# Reading a Minibinder's Interface with OmpH, Side Chain by Side Chain

Our starting design was a 63-residue minibinder with two helices, directed at an OmpH family outer membrane protein from the FCB group of bacteria.

Target: MTRCRLFYVALSLALTGIASTAGAELKLGYIDSQKILDQYKPYQDALREFNRYEDEIEREMSTMQNDLAKMQDTYERQSLLLSDKRKKEEQQAIMKKQQELQRFVQDATSPQGRLARKTAELSEPIIQTVNAVIKQVAEDEGFDFVLNSTALAYAKEAHDLTDKVLEALAKDLETKAKTEGP

Starting design: MSIKEIKKKILIAIKYLESLIEIAEENIGEFESFQDYLITQFGLRLLRDSLKSLYKKLEKEEK

Co-folded model of the target and the binder:
Amino acid sequence: MTRCRLFYVALSLALTGIASTAGAELKLGYIDSQKILDQYKPYQDALREFNRYEDEIEREMSTMQNDLAKMQDTYERQSLLLSDKRKKEEQQAIMKKQQELQRFVQDATSPQGRLARKTAELSEPIIQTVNAVIKQVAEDEGFDFVLNSTALAYAKEAHDLTDKVLEALAKDLETKAKTEGP
Amino acid sequence: MSIKEIKKKILIAIKYLESLIEIAEENIGEFESFQDYLITQFGLRLLRDSLKSLYKKLEKEEK
């Protein structure tokens, strides 16, 4: 789990820095990212749109796969009755369809493909807004550090900012709805 | 360790986290789900921003 090791190294460096400032009192808060996303309607809308987009790609792929299978089956049943010229033409049509399917799958699923770009498109405004709201809530409440609750090995009665962040996100949505009228 | 040395280590950690954020953005397809990607990005960016806040605090104390 390369992701876990990298996060642990960064966290260890941060903890070393905190310990080295020994005379300063730090106020640590935390949030539950999953709870925030579960109750944040723009995220739920983005997730539904992503799932719809993914389903469309799967349906297109299935259609191409079925078309290819029909072409292969038809050729196999008819090949004994075809001239050599006609056999070559049908084999070229099948090969072209196979190449179209392969290109479609690669364009959809590659690291810079349609699914990855759709994820980036849908996630970026959510990441920007939620992080900005968390930062503002932390500043308003006097917190120096805010961590995701999954990163904590110990949480005494650490200040859980999740509900305040959800409240601030709700206000942000209300403000944007009023200023972004038709 | 001096405050100056601690600040340098914090800057190194910040740059490392910024690299991880970029790597995650370039490898979205390696994540198991849309949600897993967002939660990972939140964790990385929160830690980076917290370290930036600590850096600013140490600058004030140094003066």
């Amino acid at each position: 789990m390369t992701r876990c090791r990298l996060f642990y190294v960064a966290l260890s460096l941060a903890l070393t820095g905190i310990a080295s400032t020994a005379g300063a009192e730090l106020k640590l808060g935390y949030i539950d990212s999953q709870k925030i996303l579960d109750q944040y309607k723009p995220y739920q809308d983005a997730l539904r749109e992503f799932n719809r987009y993914e389903d469309e790609i799967e349906r297109e792929m299935s259609t191409m796969q079925n078309d290819l299978a029909k072409m292969q089956d038809t050729y196999e049943r008819q090949s004994l009755l075809l001239s050599d010229k006609r056999k070559k033409e049908e084999q070229q049509a099948i090969m072209k369809k196979q190449q179209e399917l392969q290109r479609f799958v690669q364009d959809a699923t590659s690291p810079q493909g349609r699914l990855a770009r759709k994820t980036a498109e849908l996630s970026e405004p959510i990441i920007q807004t939620v992080n900005a709201v968390i930062k503002q809530v932390a500043e308003d409440e006097g917190f120096d550090f805010v961590l995701n609750s999954t990163a904590l090995a110990y949480a005494k009665e650490a200040h859980d900012l999740t509900d305040k962040v959800l409240e601030a996100l709700a206000k942000d949505l209300e403000t944007k709805a009023k200023t972004e009228g038709p | 360790m001096s405050i100056k040395e601690i600040k340098k280590k914090i800057l190194i950690a910040i740059k490392y986290l910024e690299s991880l954020i970029e790597i995650a953005e370039e490898n979205i397809g390696e994540f198991e789900s849309f949600q897993d990607y967002l939660i990972t990005q939140f964790g990385l960016r929160l830690l980076r921003d917290s370290l930036k806040s600590l850096y600013k605090k140490l600058e004030k104390e140094e003066k």

Every structure and every effect on binding here was computed, not measured.

The binder's second helix made most of the contact. Its Phe34, Leu38, Phe42 and Leu46 lay along a largely hydrophobic stretch of the target, running from Phe50 and Tyr43 past Leu37 and Ile127 to Ile31. Farther along, the binder's Ser50 hydrogen-bonded to the backbone of the target's Val146, and its Lys57 formed a salt bridge with Asp144. The first helix and the connecting loop added scattered contacts.

Each round made one change to the best design so far, which we'll call the parent.

## 1. Glutamine 35 to glycine

In terms of binding the target, changing glutamine 35 to glycine was predicted to leave the binder on par with the parent. The glutamine had rested against the target's Tyr43, which glycine only grazed. Apparently that side chain contributed little. The parent stayed.

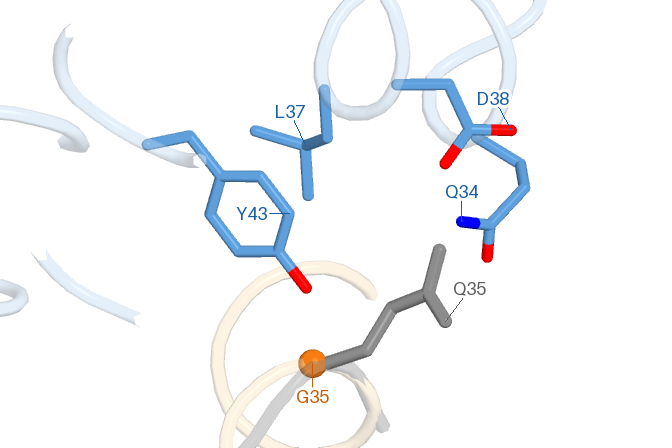
Glutamine 35 to glycine near the target's Gln34, Leu37, Asp38 and Tyr43, with the old side chain gray, the new one orange and target residues blue. The close-ups each come from a single predicted structure, whose polar contacts are dashed; only those that persist from model to model count as bonds in the text.

## 2. Leucine 38 to valine

Engineered into the parent, leucine 38 to valine tightened predicted binding. Leucine had touched the target's Leu37, Tyr43, Ser123 and Ile126, while the shorter valine kept only Tyr43. One turn along the helix, the binder's Phe42 traded the target's Leu37 and Ile127 for Ile31, Ser33 and Ile134, and the binder's Ile39 lost Ser33.

So the changed residue touched less, yet the design improved. Perhaps a smaller hydrophobic side chain let the helix settle more comfortably. This design became the parent.

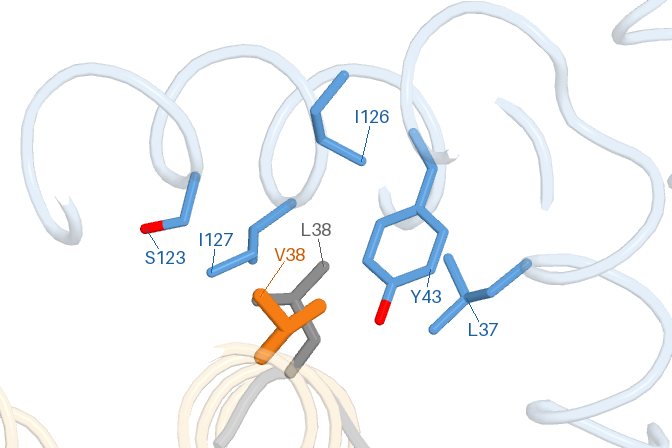
Leucine 38 to valine, with the target's Leu37, Tyr43, Ser123, Ile126 and Ile127.

## 3. Isoleucine 28 to leucine

The binder bearing isoleucine 28 to leucine was expected to engage the target less tightly than the parent. Both versions of this loop residue lay against the target's Ala116, Thr119 and Ala120, so the contacts don't explain the loss. Isoleucine branches closer to the backbone, and that shape may have suited the loop better. We kept it.

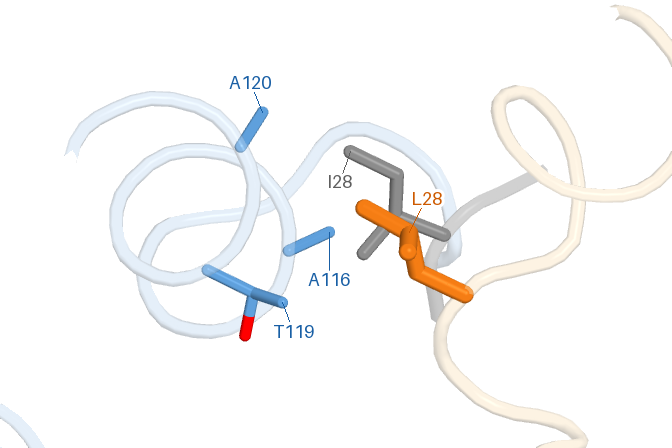
Isoleucine 28 to leucine beside the target's Ala116, Thr119 and Ala120.

## 4. Isoleucine 28 to valine

Changing isoleucine 28 to valine made the binder about the parent's equal in modelled binding. Valine held the target's Ala116 and Thr119 but fell short of Ala120, while the binder's first helix picked up contacts with Leu6, Ala10 and Ser20. Valine shares isoleucine's branching at the beta carbon, which fits the idea that shape mattered more than size here. The parent stood.

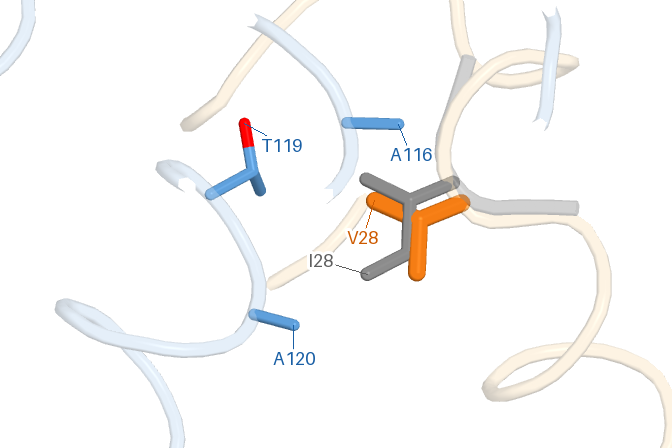
Isoleucine 28 to valine, shown with the target's Ala116, Thr119 and Ala120.

## 5. Glutamate 26 to alanine

Introducing glutamate 26 to alanine preserved computed binding. This first-helix residue hydrogen-bonded to the target's Gln112 through its own backbone, so alanine could do the same job. Elsewhere, the binder's Leu54 slipped off the target's Phe145 without evident cost. The change was not kept.

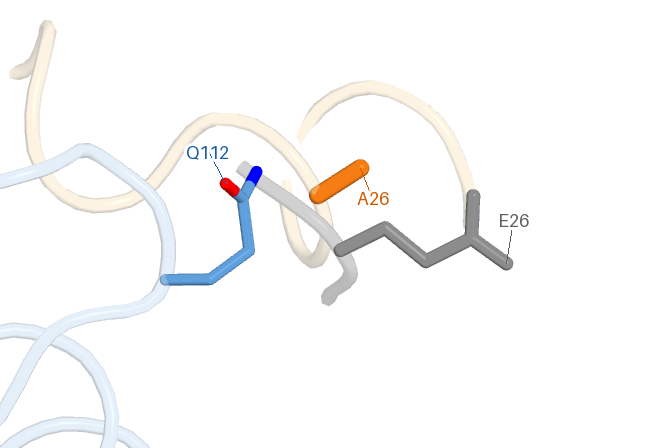
Glutamate 26 to alanine next to the target's Gln112.

## 6. Leucine 44 to isoleucine

With leucine 44 changed to isoleucine, the binder was predicted to hold the target about as tightly as the parent did. Leucine had no steady partner, and isoleucine merely brushed the target's Cys4, so this second-helix position seemed peripheral. The binder's Ile39 regained the target's Ser33, but the parent remained.

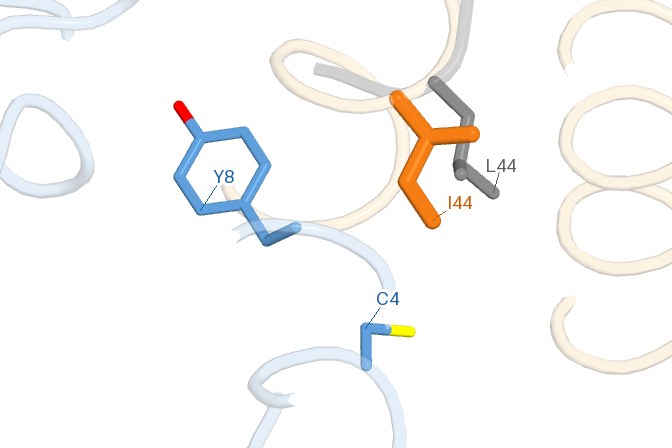
Leucine 44 to isoleucine, with the target's Cys4 and Tyr8.

## 7. Lysine 57 to arginine

As for predicted binding, lysine 57 to arginine left the binder level with the parent. Arginine kept the salt bridge to the target's Asp144 but lost lysine's hydrogen bond to the backbone of the target's Glu25. The binder's Ile39 again picked up Ser33. Either positive side chain seemed to serve, and lysine stayed.

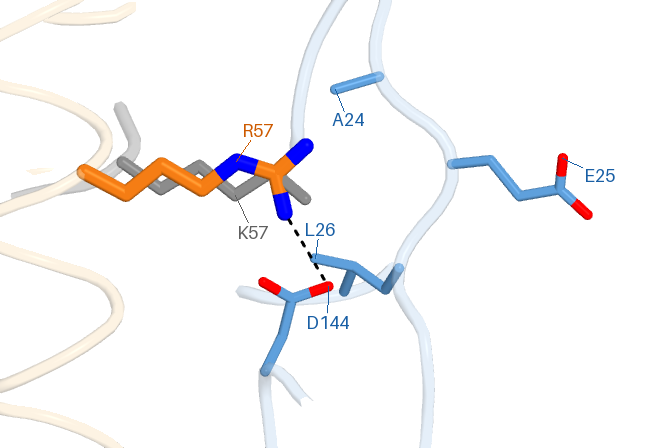
Lysine 57 to arginine among the target's Ala24, Glu25, Leu26 and Asp144.

## 8. Glutamate 61 to leucine

Built into the parent, glutamate 61 to leucine maintained modelled affinity. Near the binder's C-terminus, glutamate had skimmed the target's Ala22, and leucine found no lasting contact.

The pose shifted, though. The binder's Ile6 met the target's Glu25, and its Lys9 reached Ile18 and hydrogen-bonded to Thr21. Its own Glu25 moved away from the target's like-charged Glu124, while its Ile28 left Ala116 and Thr119. Gains and losses may have cancelled, and we kept the parent.

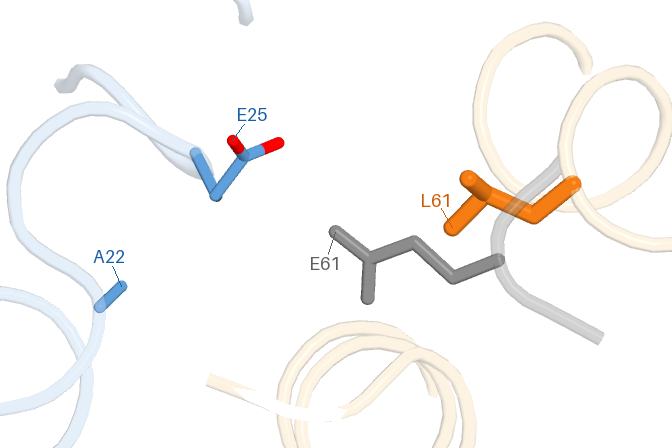
Glutamate 61 to leucine near the target's Ala22 and Glu25.

## 9. Isoleucine 10 to phenylalanine

The binder carrying isoleucine 10 to phenylalanine was computed to bind more weakly than the parent. Isoleucine, on the first helix, had hardly reached the target's Ile18, whereas the ring packed against it. That added contact doesn't account for a loss, though the bulk may have disturbed the binder's own helix packing. The change was dropped.

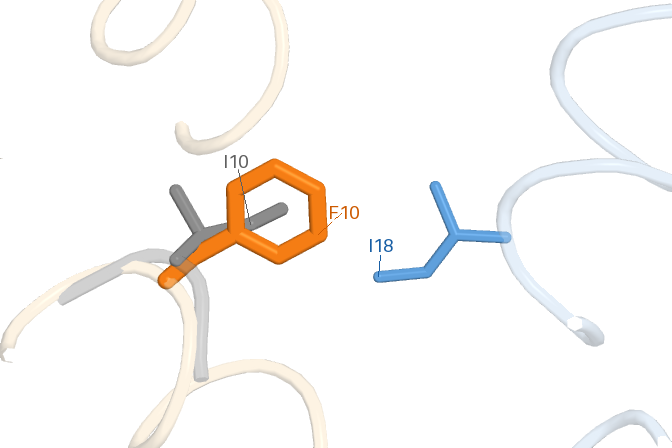
Isoleucine 10 to phenylalanine beside the target's Ile18.

## 10. Glutamate 25 to arginine

For binding, glutamate 25 to arginine was expected to make the binder no better or worse than the parent. The glutamate sat near the target's Glu124, so reversing its charge might have been expected to help. But arginine made only glancing contact there, with no salt bridge. New binder contacts with the target's Leu6, Ala14 and Ser20 brought no clear gain either, and the parent stayed.

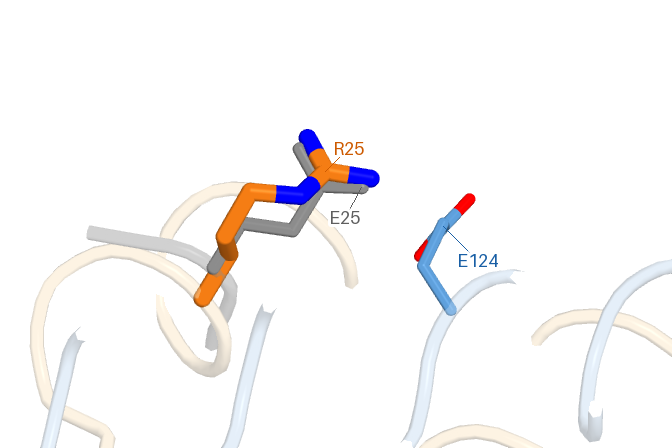
Glutamate 25 to arginine, with the target's Glu124.

## 11. Phenylalanine 42 to isoleucine

Placed in the parent, phenylalanine 42 to isoleucine strengthened predicted binding. The ring had lain against the target's Ile31, Ser33, Val130, Asn131 and Ile134. Isoleucine kept Val130, took up Leu37 and Ile127, and hydrogen-bonded through its backbone to Asn131. The binder's Gln35 also regained the target's Tyr43, and its Val38 reached Leu37.

A compact aliphatic side chain probably nested better among these branched hydrophobic residues, letting its neighbours close in. This design, with both Val38 and Ile42, became the parent.

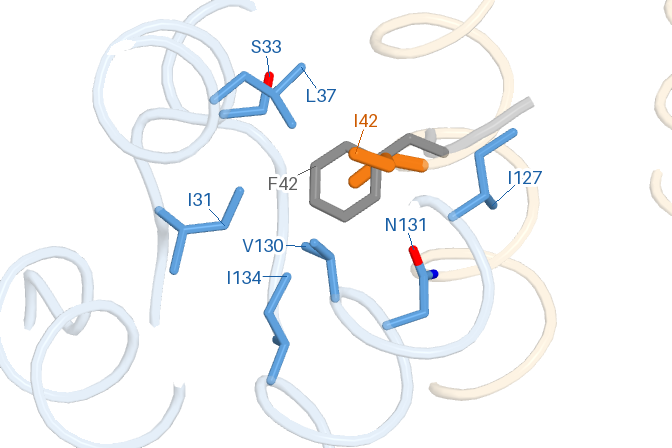
Phenylalanine 42 to isoleucine amid the target's Ile31, Ser33, Leu37, Ile127, Val130, Asn131 and Ile134.

## 12. Serine 53 to asparagine

The binder with serine 53 changed to asparagine engaged the target about as well as the parent in the model. Serine had just grazed the target's Asp144, and asparagine hydrogen-bonded to that residue's backbone. Such a bond often only replaces one to water, which may be why it bought so little. Serine stayed.

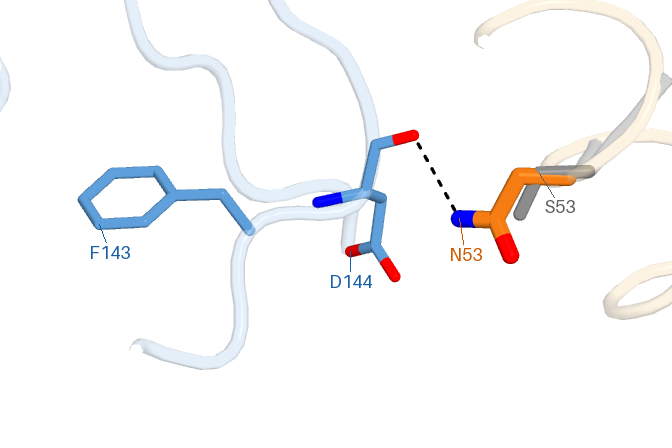
Serine 53 to asparagine near the target's Phe143 and Asp144.

## 13. Phenylalanine 34 to glutamate

In predicted binding, phenylalanine 34 to glutamate made the binder inferior to the parent. The ring had filled a pocket formed by the target's Tyr43, Ala46, Leu47, Phe50, Thr119, Leu122 and Ser123. Glutamate retained only Phe50 and Thr119. The binder's Tyr37 also lost the target's Thr119 and Ser123, and its Ile39 lost Leu37.

Putting a charge in a mostly nonpolar pocket likely cost both packing and favorable contact with water. We kept phenylalanine.

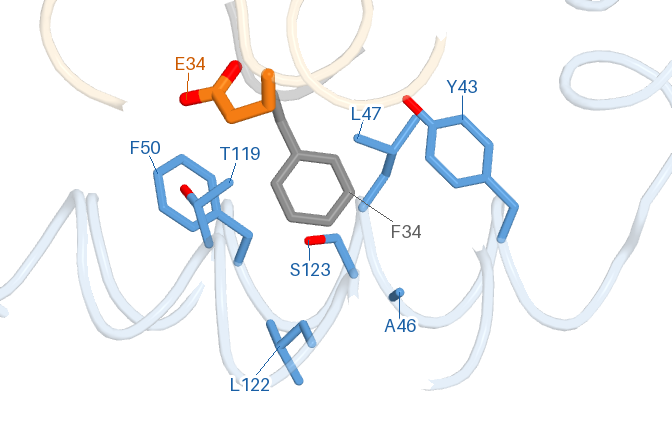
Phenylalanine 34 to glutamate among the target's Tyr43, Ala46, Leu47, Phe50, Thr119, Leu122 and Ser123.

## 14. Phenylalanine 34 to tyrosine

Engineered into the parent, phenylalanine 34 to tyrosine loosened computed binding. Tyrosine kept the ring's contacts except the target's Ala46, and it added hydrogen bonds to the backbone of Leu122 and Ser123. Those bonds may not have repaid the cost of burying a hydroxyl. Together with the glutamate result, this suggested a pocket that preferred a wholly nonpolar occupant. The parent stood.

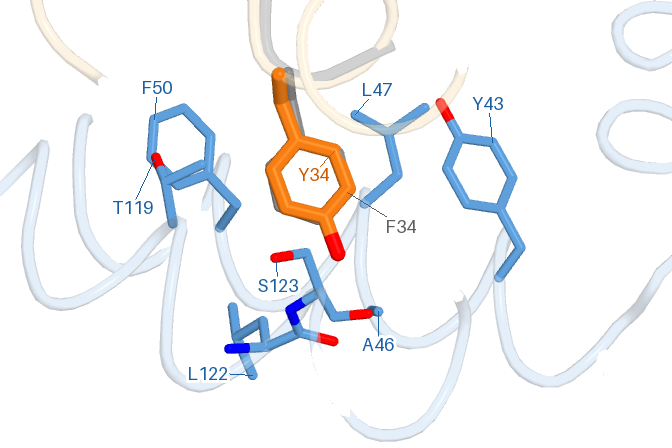
Phenylalanine 34 to tyrosine, with the target's Tyr43, Ala46, Leu47, Phe50, Thr119, Leu122 and Ser123.

## 15. Glutamate 25 to tyrosine

The binder bearing glutamate 25 to tyrosine was predicted to grip the target as tightly as the parent. Tyrosine removed the negative charge near the target's Glu124 and lightly touched Ala120. Since neither reversing nor removing that charge helped, the repulsion was probably weak. Glutamate remained.

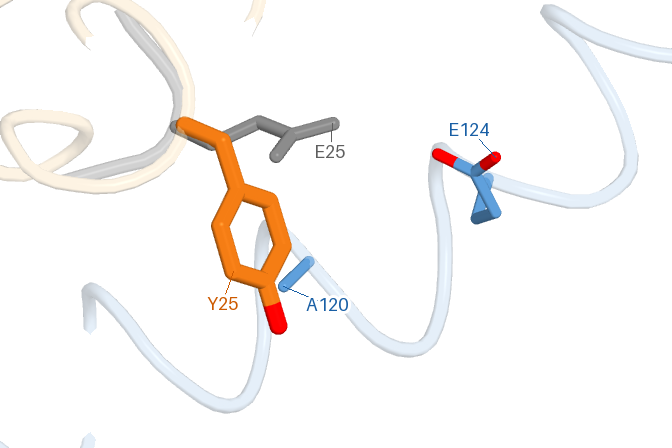
Glutamate 25 to tyrosine near the target's Ala120 and Glu124.

## 16. Leucine 47 to arginine

Changing the binder's leucine 47 to arginine left its expected binding on par with the parent's. Leucine had leaned on the target's Leu11, while arginine only brushed Phe145, Leu147 and Ala151. This second-helix site tolerated a charge, perhaps because the long side chain could reach water. The change was not carried forward.

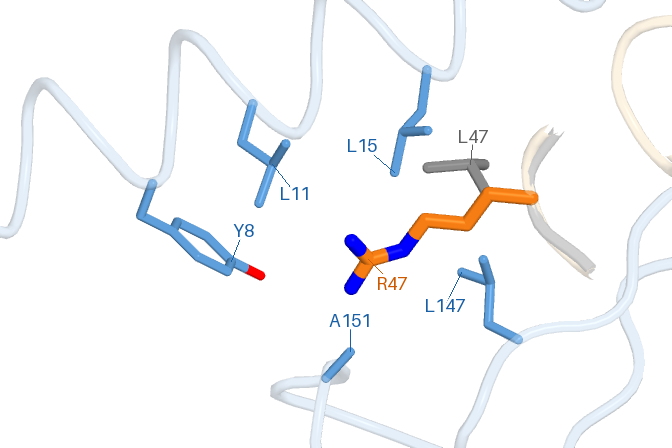
The binder's leucine 47 to arginine, with the target's Tyr8, Leu11, Leu15, Leu147 and Ala151.

## 17. Aspartate 36 to tryptophan

Introducing aspartate 36 to tryptophan left modelled binding about where it was. In this parent, the aspartate had no steady target contact, and tryptophan just skimmed the target's Tyr8. The binder's Gln35 lost the target's Tyr43, and its Ile39 lost Gln34 and Leu37, at no clear cost. The large ring seemingly had no pocket to fill, and the parent stayed.

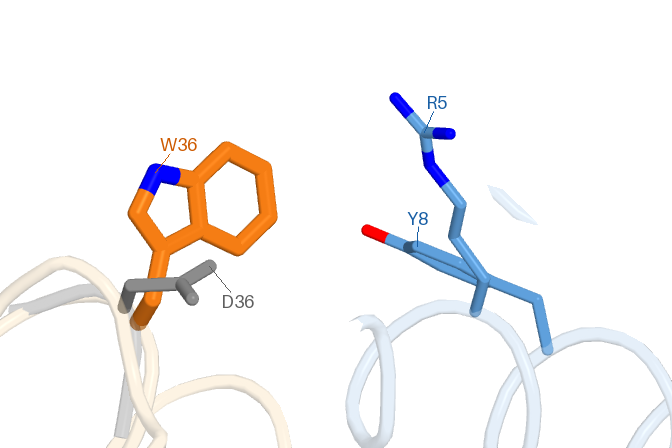
Aspartate 36 to tryptophan near the target's Arg5 and Tyr8.

## 18. Glutamate 26 to glutamine

With glutamate 26 changed to glutamine, the binder was computed to engage the target as tightly as the parent. The backbone hydrogen bond to the target's Gln112 gave way to faint contact with Pro111 and Gln112. As with alanine, little seemed to depend on this position. We kept the parent.

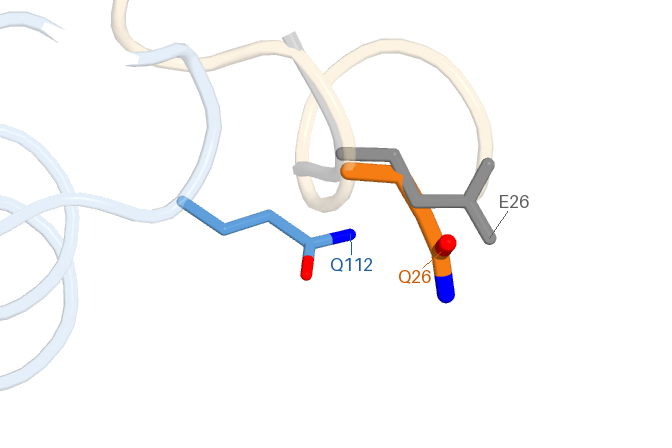
Glutamate 26 to glutamine beside the target's Gln112.

## What the target wanted

The best design came from round 11 and carried leucine 38 to valine and phenylalanine 42 to isoleucine. It was predicted to bind far better than the starting design, with a confidently modelled interface.

Final design: MSIKEIKKKILIAIKYLESLIEIAEENIGEFESFQDYVITQIGLRLLRDSLKSLYKKLEKEEK

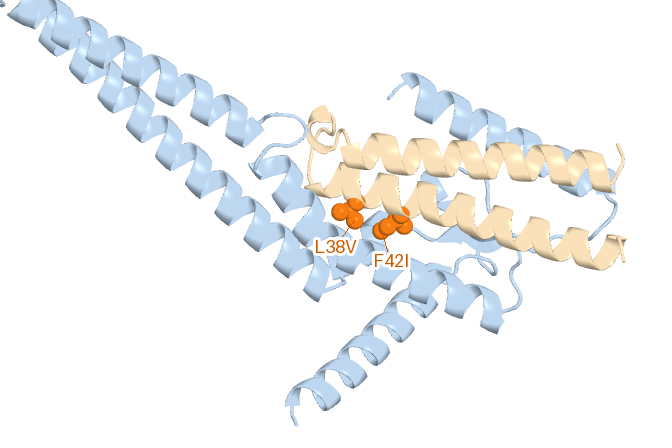
The whole final complex, with the target pale blue, the binder pale orange and the side chains that differ from the start as orange spheres.

The predictions favored a well-fitted hydrophobic face on the binder's second helix. At position 34, they preferred phenylalanine in the pocket between the target's Tyr43, Phe50 and Leu122. At 38 and 42, they preferred compact, beta-branched residues: valine against the target's Leu37 and Tyr43, and isoleucine against Leu37, Ile127 and Val130. That isoleucine was tested only alongside Val38. In the loop, position 28 accepted isoleucine or valine, and position 57 took lysine or arginine opposite the target's Asp144.

Other binder residues supported the modelled interface but were never varied. Tyr37, Ile39, Gln41, Leu46 and Leu51 added packing, Arg45 paired with the target's Glu124, and Ser50 bonded to the backbone of Val146.

The predictions argued against a charge or hydroxyl at binder position 34, leucine at 28 and phenylalanine at 10, and were indifferent to the other changes tried around the edges. They favored side chains that fitted the central hydrophobic surface, even smaller ones, over extra bulk or extra hydrogen bonds.